# Shaping a minibinder for a HesB-like protein

The target is a HesB-like protein from Ligilactobacillus equi, possibly a single domain of it.

Target sequence: MTLEVMPDAALWFKKEFGFTNGGNIRIYPKIYGGIPTIFPNYYLGIKSQPVTEDGVVVETAVGVSFQILENDTWILNDFDLRLELENNDIKYHFIPHEGVSLDAVSGASAH

The site consists largely of loops, including target I31, Y32 and the stretch from T37 to Y42. Strand residues Y28 to K30, helix residue W74 and the C-terminal segment around G107 also belong to it.

The binder is a helical protein of 87 residues, initially without a reliable placement on the target.

Starting sequence: HRFHRNAFKYFLSLLKDDPEGAERFKAAEEELMRRMEAAEAREEDEEDNRENLQIMLEFFDEMAAEFPDHADEFRAWKAELKRNFGL

All structures and binding effects here are computed predictions, and experiments might show something different. Each mutant is made from and compared with the current lead, the best design so far, and its swaps are kept only if it outperforms that lead. Swaps always refer to binder residues.

## The binder's loops and helices

What does D48->R, a charge reversal in a loop, do? The mutant underperforms the starting design in silico. Neither has a dependable pose, so contacts cannot explain the difference.

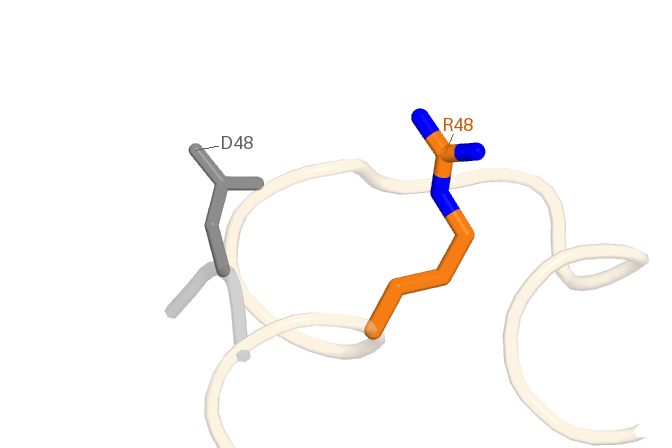
D48->R is shown with the old side chain gray and the new one orange; target residues, blue in close-ups, are too distant to appear here. In every panel, a dashed line is a polar contact in that particular model; the text follows the consensus of the predictions, so the two can differ.

How does L53->Y in helix 3 fare? It is predicted to be neutral. With either leucine or the larger aromatic ring, the binder's placement remains uncertain.

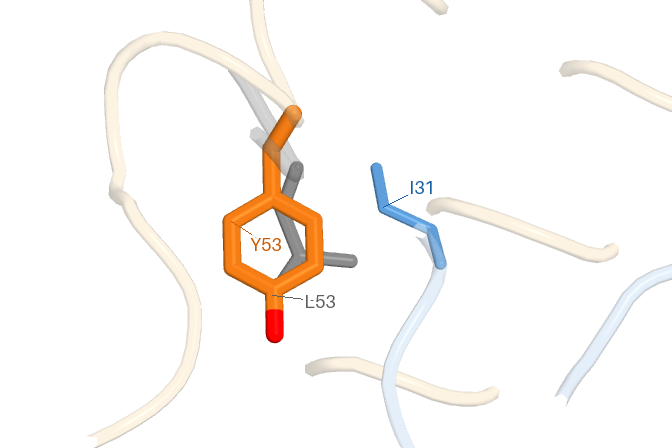
L53->Y is shown beside target I31.

What follows from E37->D in helix 2 with E80->A and L81->F in helix 4? The combination is predicted to be deleterious. It shortens one acidic side chain, removes another and enlarges a hydrophobic one, but there is no trustworthy pose to show which matters.

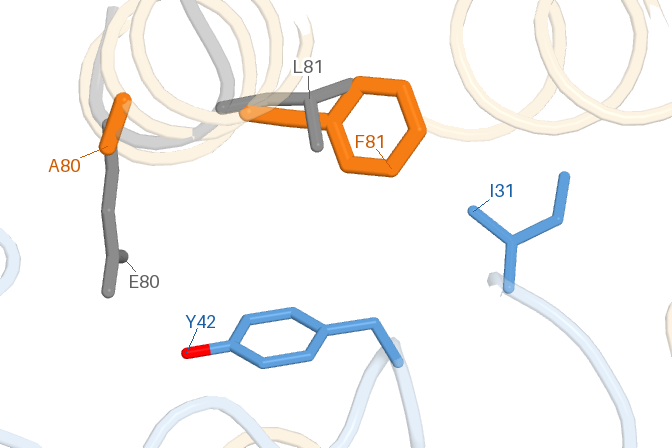
L81->F and E80->A appear with target I31 and Y42.

What about the loop swap H4->Y paired with E37->I? This mutant underperforms in silico. Both positions become more hydrophobic, yet the binder is still not reliably placed, and the cause stays open.

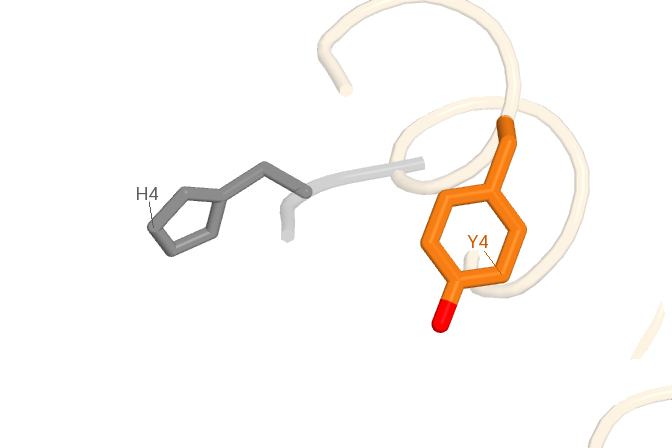
H4->Y is shown with no target residue near enough to draw.

What happens with R5->F in the same loop? The mutant outperforms the start in silico and becomes the current lead. A credible pose emerges, with binder F5 resting against target N41. A flat ring can lie along an amide group, which may help settle the loop in this version of the binder.

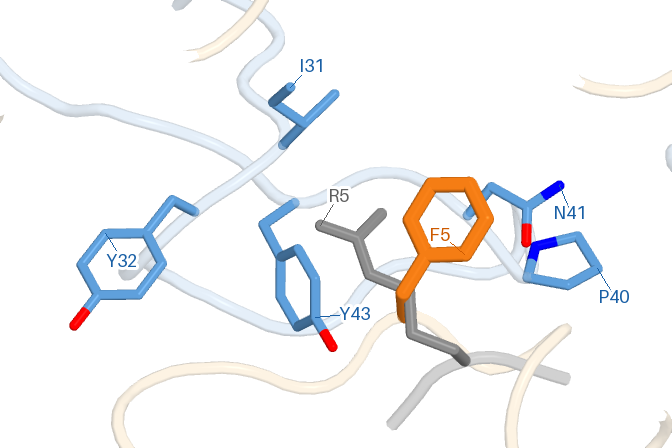
R5->F is shown among target I31, Y32, P40, N41 and Y43.

## Around target I31, N41 and A108

How do G21->D and R24->Q in helix 2 combine with L53->V? They are predicted to be deleterious, and the pose becomes uncertain. Binder G21 and R24 have no lasting target contact in the lead, whereas L53 lies against target I31. Valine may be too short to maintain that hydrophobic contact, though its effect is not isolated.

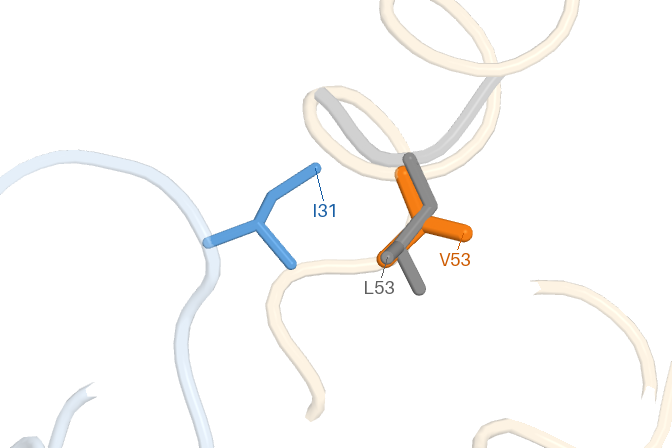
L53->V appears next to target I31.

What is the effect of A7->V and Y10->T in helix 1? The pair is predicted to be neutral, so the lead stays. Binder position 7 keeps its backbone hydrogen bond to target N41, while the small threonine gives up tyrosine's contact with target A108. As the pose shifts, binder F5 reaches target Y42, perhaps offsetting contacts lost at binder F3, H4 and D48.

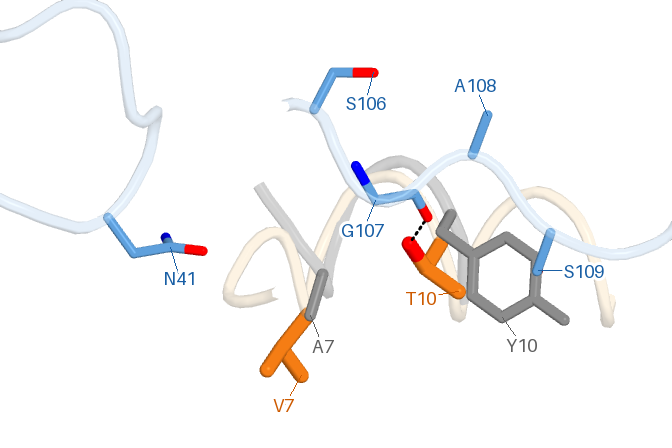
Y10->T and A7->V are shown with target N41 and S106 to S109.

Where do F3->L, L53->I and F85->I take the design? It underperforms in silico by a wide margin and loses its defined pose. In the lead, all three residues meet target I31, with loop residue F3 also against target Y32, and F85 in helix 4 against target P29 and Y42. The replacements are all hydrophobic, suggesting that size and shape matter here too.

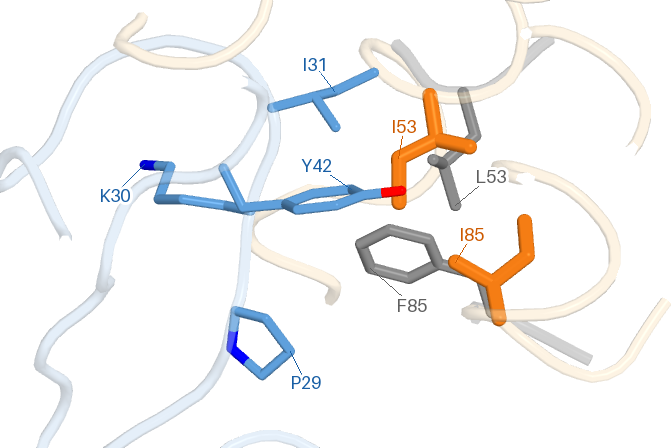
F85->I and L53->I appear with target P29, K30, I31 and Y42.

What comes of E37->W with W77->F in helix 4? These swaps are predicted to be deleterious. In the lead, binder E37 leans on target Y32 and W77 grazes target A108; the mutant has no reliable placement. Added bulk at 37 or a smaller ring at 77 could be responsible.

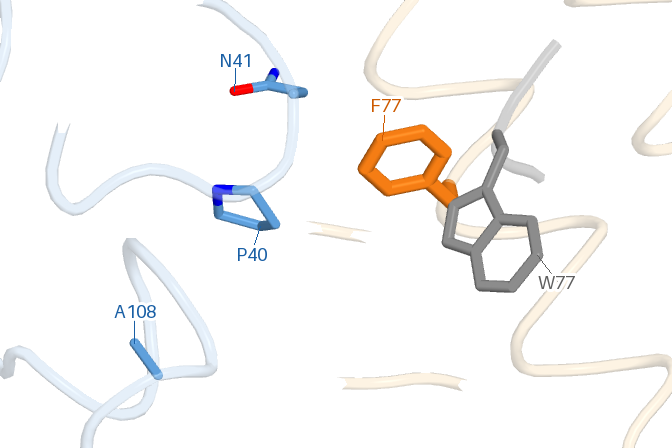
W77->F is shown with target P40, N41 and A108.

## Along target Y28 to Y32

How does the binder respond to M33->E in helix 2 and E46->P in a loop? It outperforms the current lead in silico, and both swaps carry forward. Binder E33 sits against target Y32, which methionine only brushes, and P46 lightly meets target Y28 and K30, where glutamate has no stable contact.

The pose shifts, and binder E47 contacts target Y28 and replaces binder D48 in a salt bridge with target R26. Proline may help by restricting the loop's backbone, but neither swap can take sole credit.

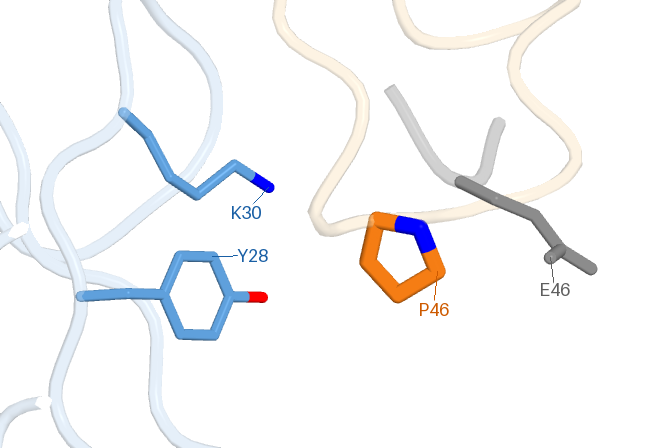
E46->P appears beside target Y28 and K30.

What does N49->D in helix 3 do alone? It is predicted to be deleterious. Binder N49 hydrogen-bonds to the backbone of target P29 and I31, while D49 keeps only the bond to I31. Aspartate lacks asparagine's side-chain donor, a plausible cost in a pose where the bond to P29 is in use.

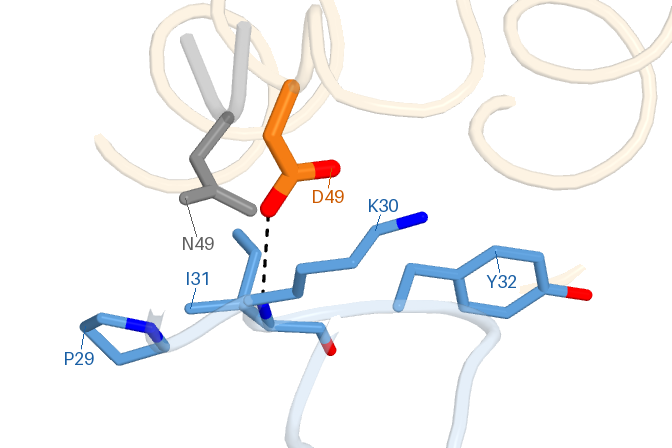
N49->D is shown against target P29, K30, I31 and Y32.

What if E37->R accompanies A65->R in helix 3? The mutant performs on a par with the current lead in silico and is set aside. Arginine at 37 stays against target Y32 but loses glutamate's hydrogen bond to it. Binder position 65 has no steady partner either way, and binder A76 gains contact with target H111.

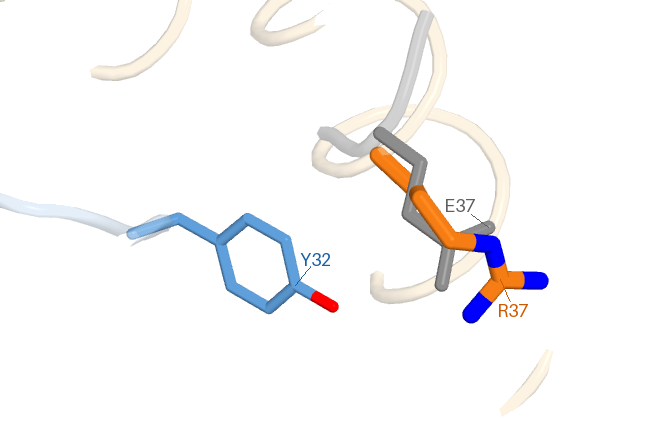
E37->R appears with target Y32.

## The target's I31 and N41 loops

How does the reversal F5->R fare alongside the loop swap E44->P? The pair is predicted to be beneficial and gives the new lead. Binder R5 stays against target N41 and adds hydrogen bonds to the backbone of target I31 and N41, which a phenyl ring cannot offer. Binder N6 trades its bond to target N41 for bonds to the backbone of T37, F39 and P40.

Position 44 has no persistent target contact before or after. Since phenylalanine does better than arginine in the starting design, either the preference at 5 depends on its surroundings or proline helps indirectly.

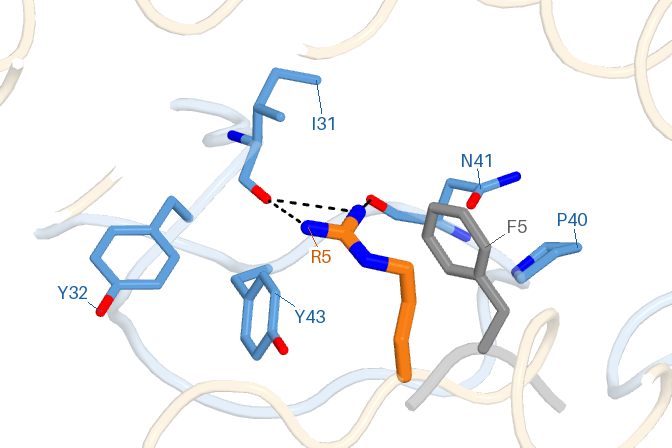
F5->R is shown among target I31, Y32, P40, N41 and Y43.

What results from N49->D with F60->Y, both in helix 3? The mutant underperforms in silico. Binder N49 has no steady contact in this lead, while D49 reaches target K30 and I31. Y60 hydrogen-bonds to target N41, which F60 only skims. Losses elsewhere may outweigh these gains, including the bonds from binder N6 to target P40 and from binder E80 to target Y42.

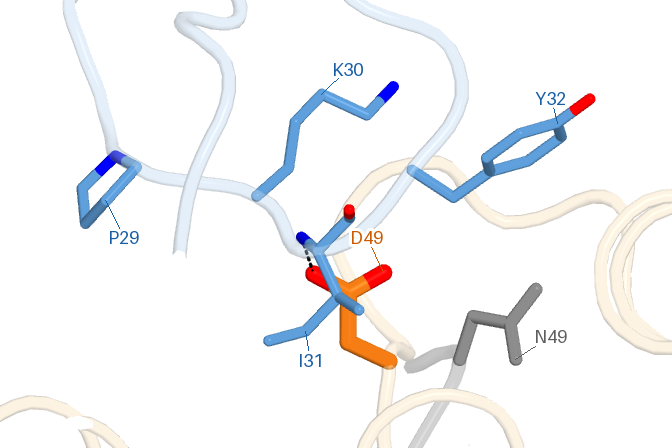
N49->D appears with target P29, K30, I31 and Y32.

And N49->D with N52->E in helix 3 and L81->I in helix 4? This mutant far outperforms the current lead in silico and replaces it. Binder D49 gains a hydrogen bond to the backbone of target I31. E52 turns a glancing contact with target Y32 into a fuller one, while binder E37 loses its bond to that ring. I81 keeps leucine's contact with target I31 and adds N41 and Y42.

Isoleucine's different branching may fit better between the loops, but the swaps arrive together. The earlier D49 mutants suggest that aspartate is not beneficial in itself.

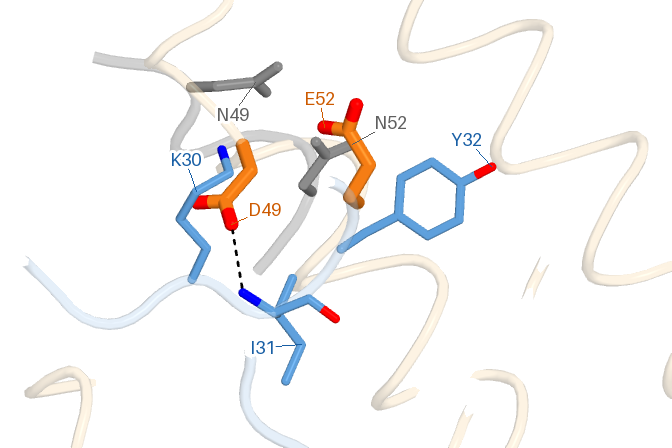
N49->D and N52->E are shown with target K30, I31 and Y32.

What do R50->S and F60->Y in helix 3 bring? They are predicted to be strongly deleterious. Position 50 has no stable target contact in either form. Binder Y60 exchanges close packing against target N41 for a hydrogen bond, while binder R5 loses its packing and backbone bond there. The added hydroxyl may disturb this network, although an indirect cost of serine, a weaker helix former, is also possible.

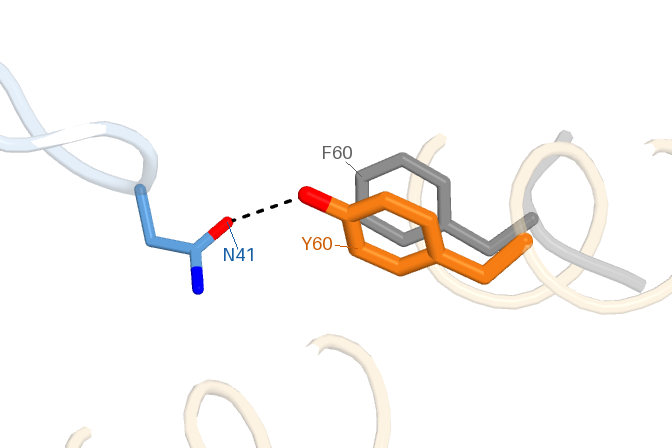
F60->Y appears beside target N41.

How do M36->V and E37->Q in helix 2 work with F60->V? The mutant falls far short of the current lead in silico and can no longer be placed with confidence. In the lead, binder M36 contacts target Y32, E37 just brushes it, and F60 rests on target N41. Valine is short and less suited to helices, so both reach and helix stability may suffer.

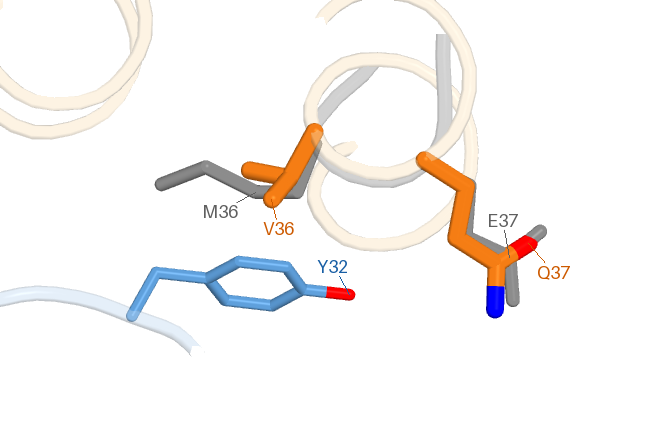
M36->V and E37->Q are shown with target Y32.

What happens when F60->Y comes with K26->R in helix 2? The mutant underperforms in silico. Binder position 26 makes no lasting target contact with either residue. Y60 keeps the packing against target N41 and adds a hydrogen bond, but binder F85 loses target W74. Tyrosine at 60 is never tested alone, yet every mutant carrying it underperforms, which casts suspicion on the hydroxyl.

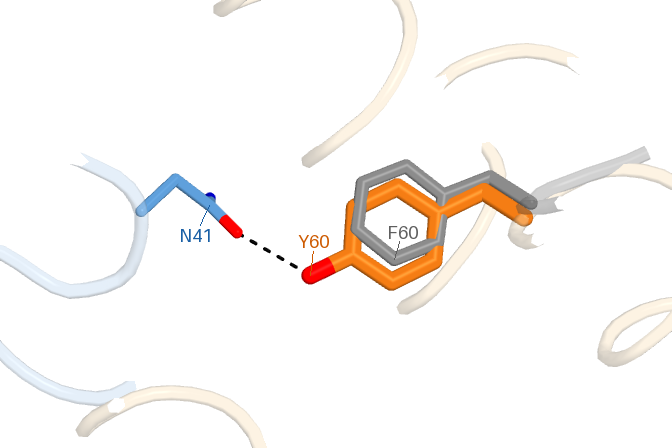
F60->Y is shown next to target N41.

## The whole interface

The best design is the mutant that introduces N49->D, N52->E and L81->I. It also carries M33->E, E44->P and E46->P, with position 5 back at arginine. It far outperforms the start in silico, and its interface is predicted with confidence.

Final sequence: HRFHRNAFKYFLSLLKDDPEGAERFKAAEEELERRMEAAEAREPDPEDDREELQIMLEFFDEMAAEFPDHADEFRAWKAEIKRNFGL

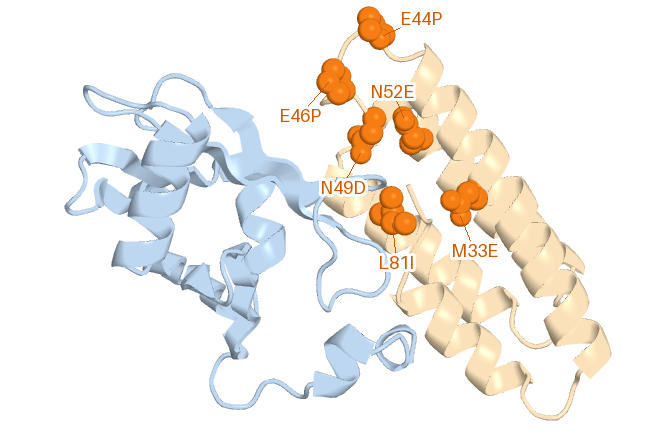
The final complex shows the target in pale blue and the binder in pale orange, with side chains that differ from the start as orange spheres.

The predictions favor a closely fitted hydrophobic surface around target I31, supplied by binder L53, M56 and I81. Next to it, the aromatic binder F85 spans target P29, K30, Y42 and W74, and the long side chains of binder M36 and E52 meet target Y32. Binder Y10 and W77 place large aromatic residues against target G107.

Along target T37 to N41, the modelled interface relies on hydrogen bonds to the backbone, made by binder R5, N6 and A7, with the plain ring of binder F60 against target N41. Binder D49 bonds to the backbone of target I31, E80 and N84 bond to target Y42, and binder E47 forms a salt bridge with target K47. Many of these positions are never varied alone, and the choices at 5 and 49 may depend on the rest of the design.

The predictions disfavor mutants with valine at binder 36, 53 or 60, smaller residues replacing the aromatics at 3, 77 or 85, or tyrosine at 60, although each warning comes from combined swaps. They favor keeping the fitted packing and the loop's hydrogen bonds intact over adding a polar contact that disturbs them.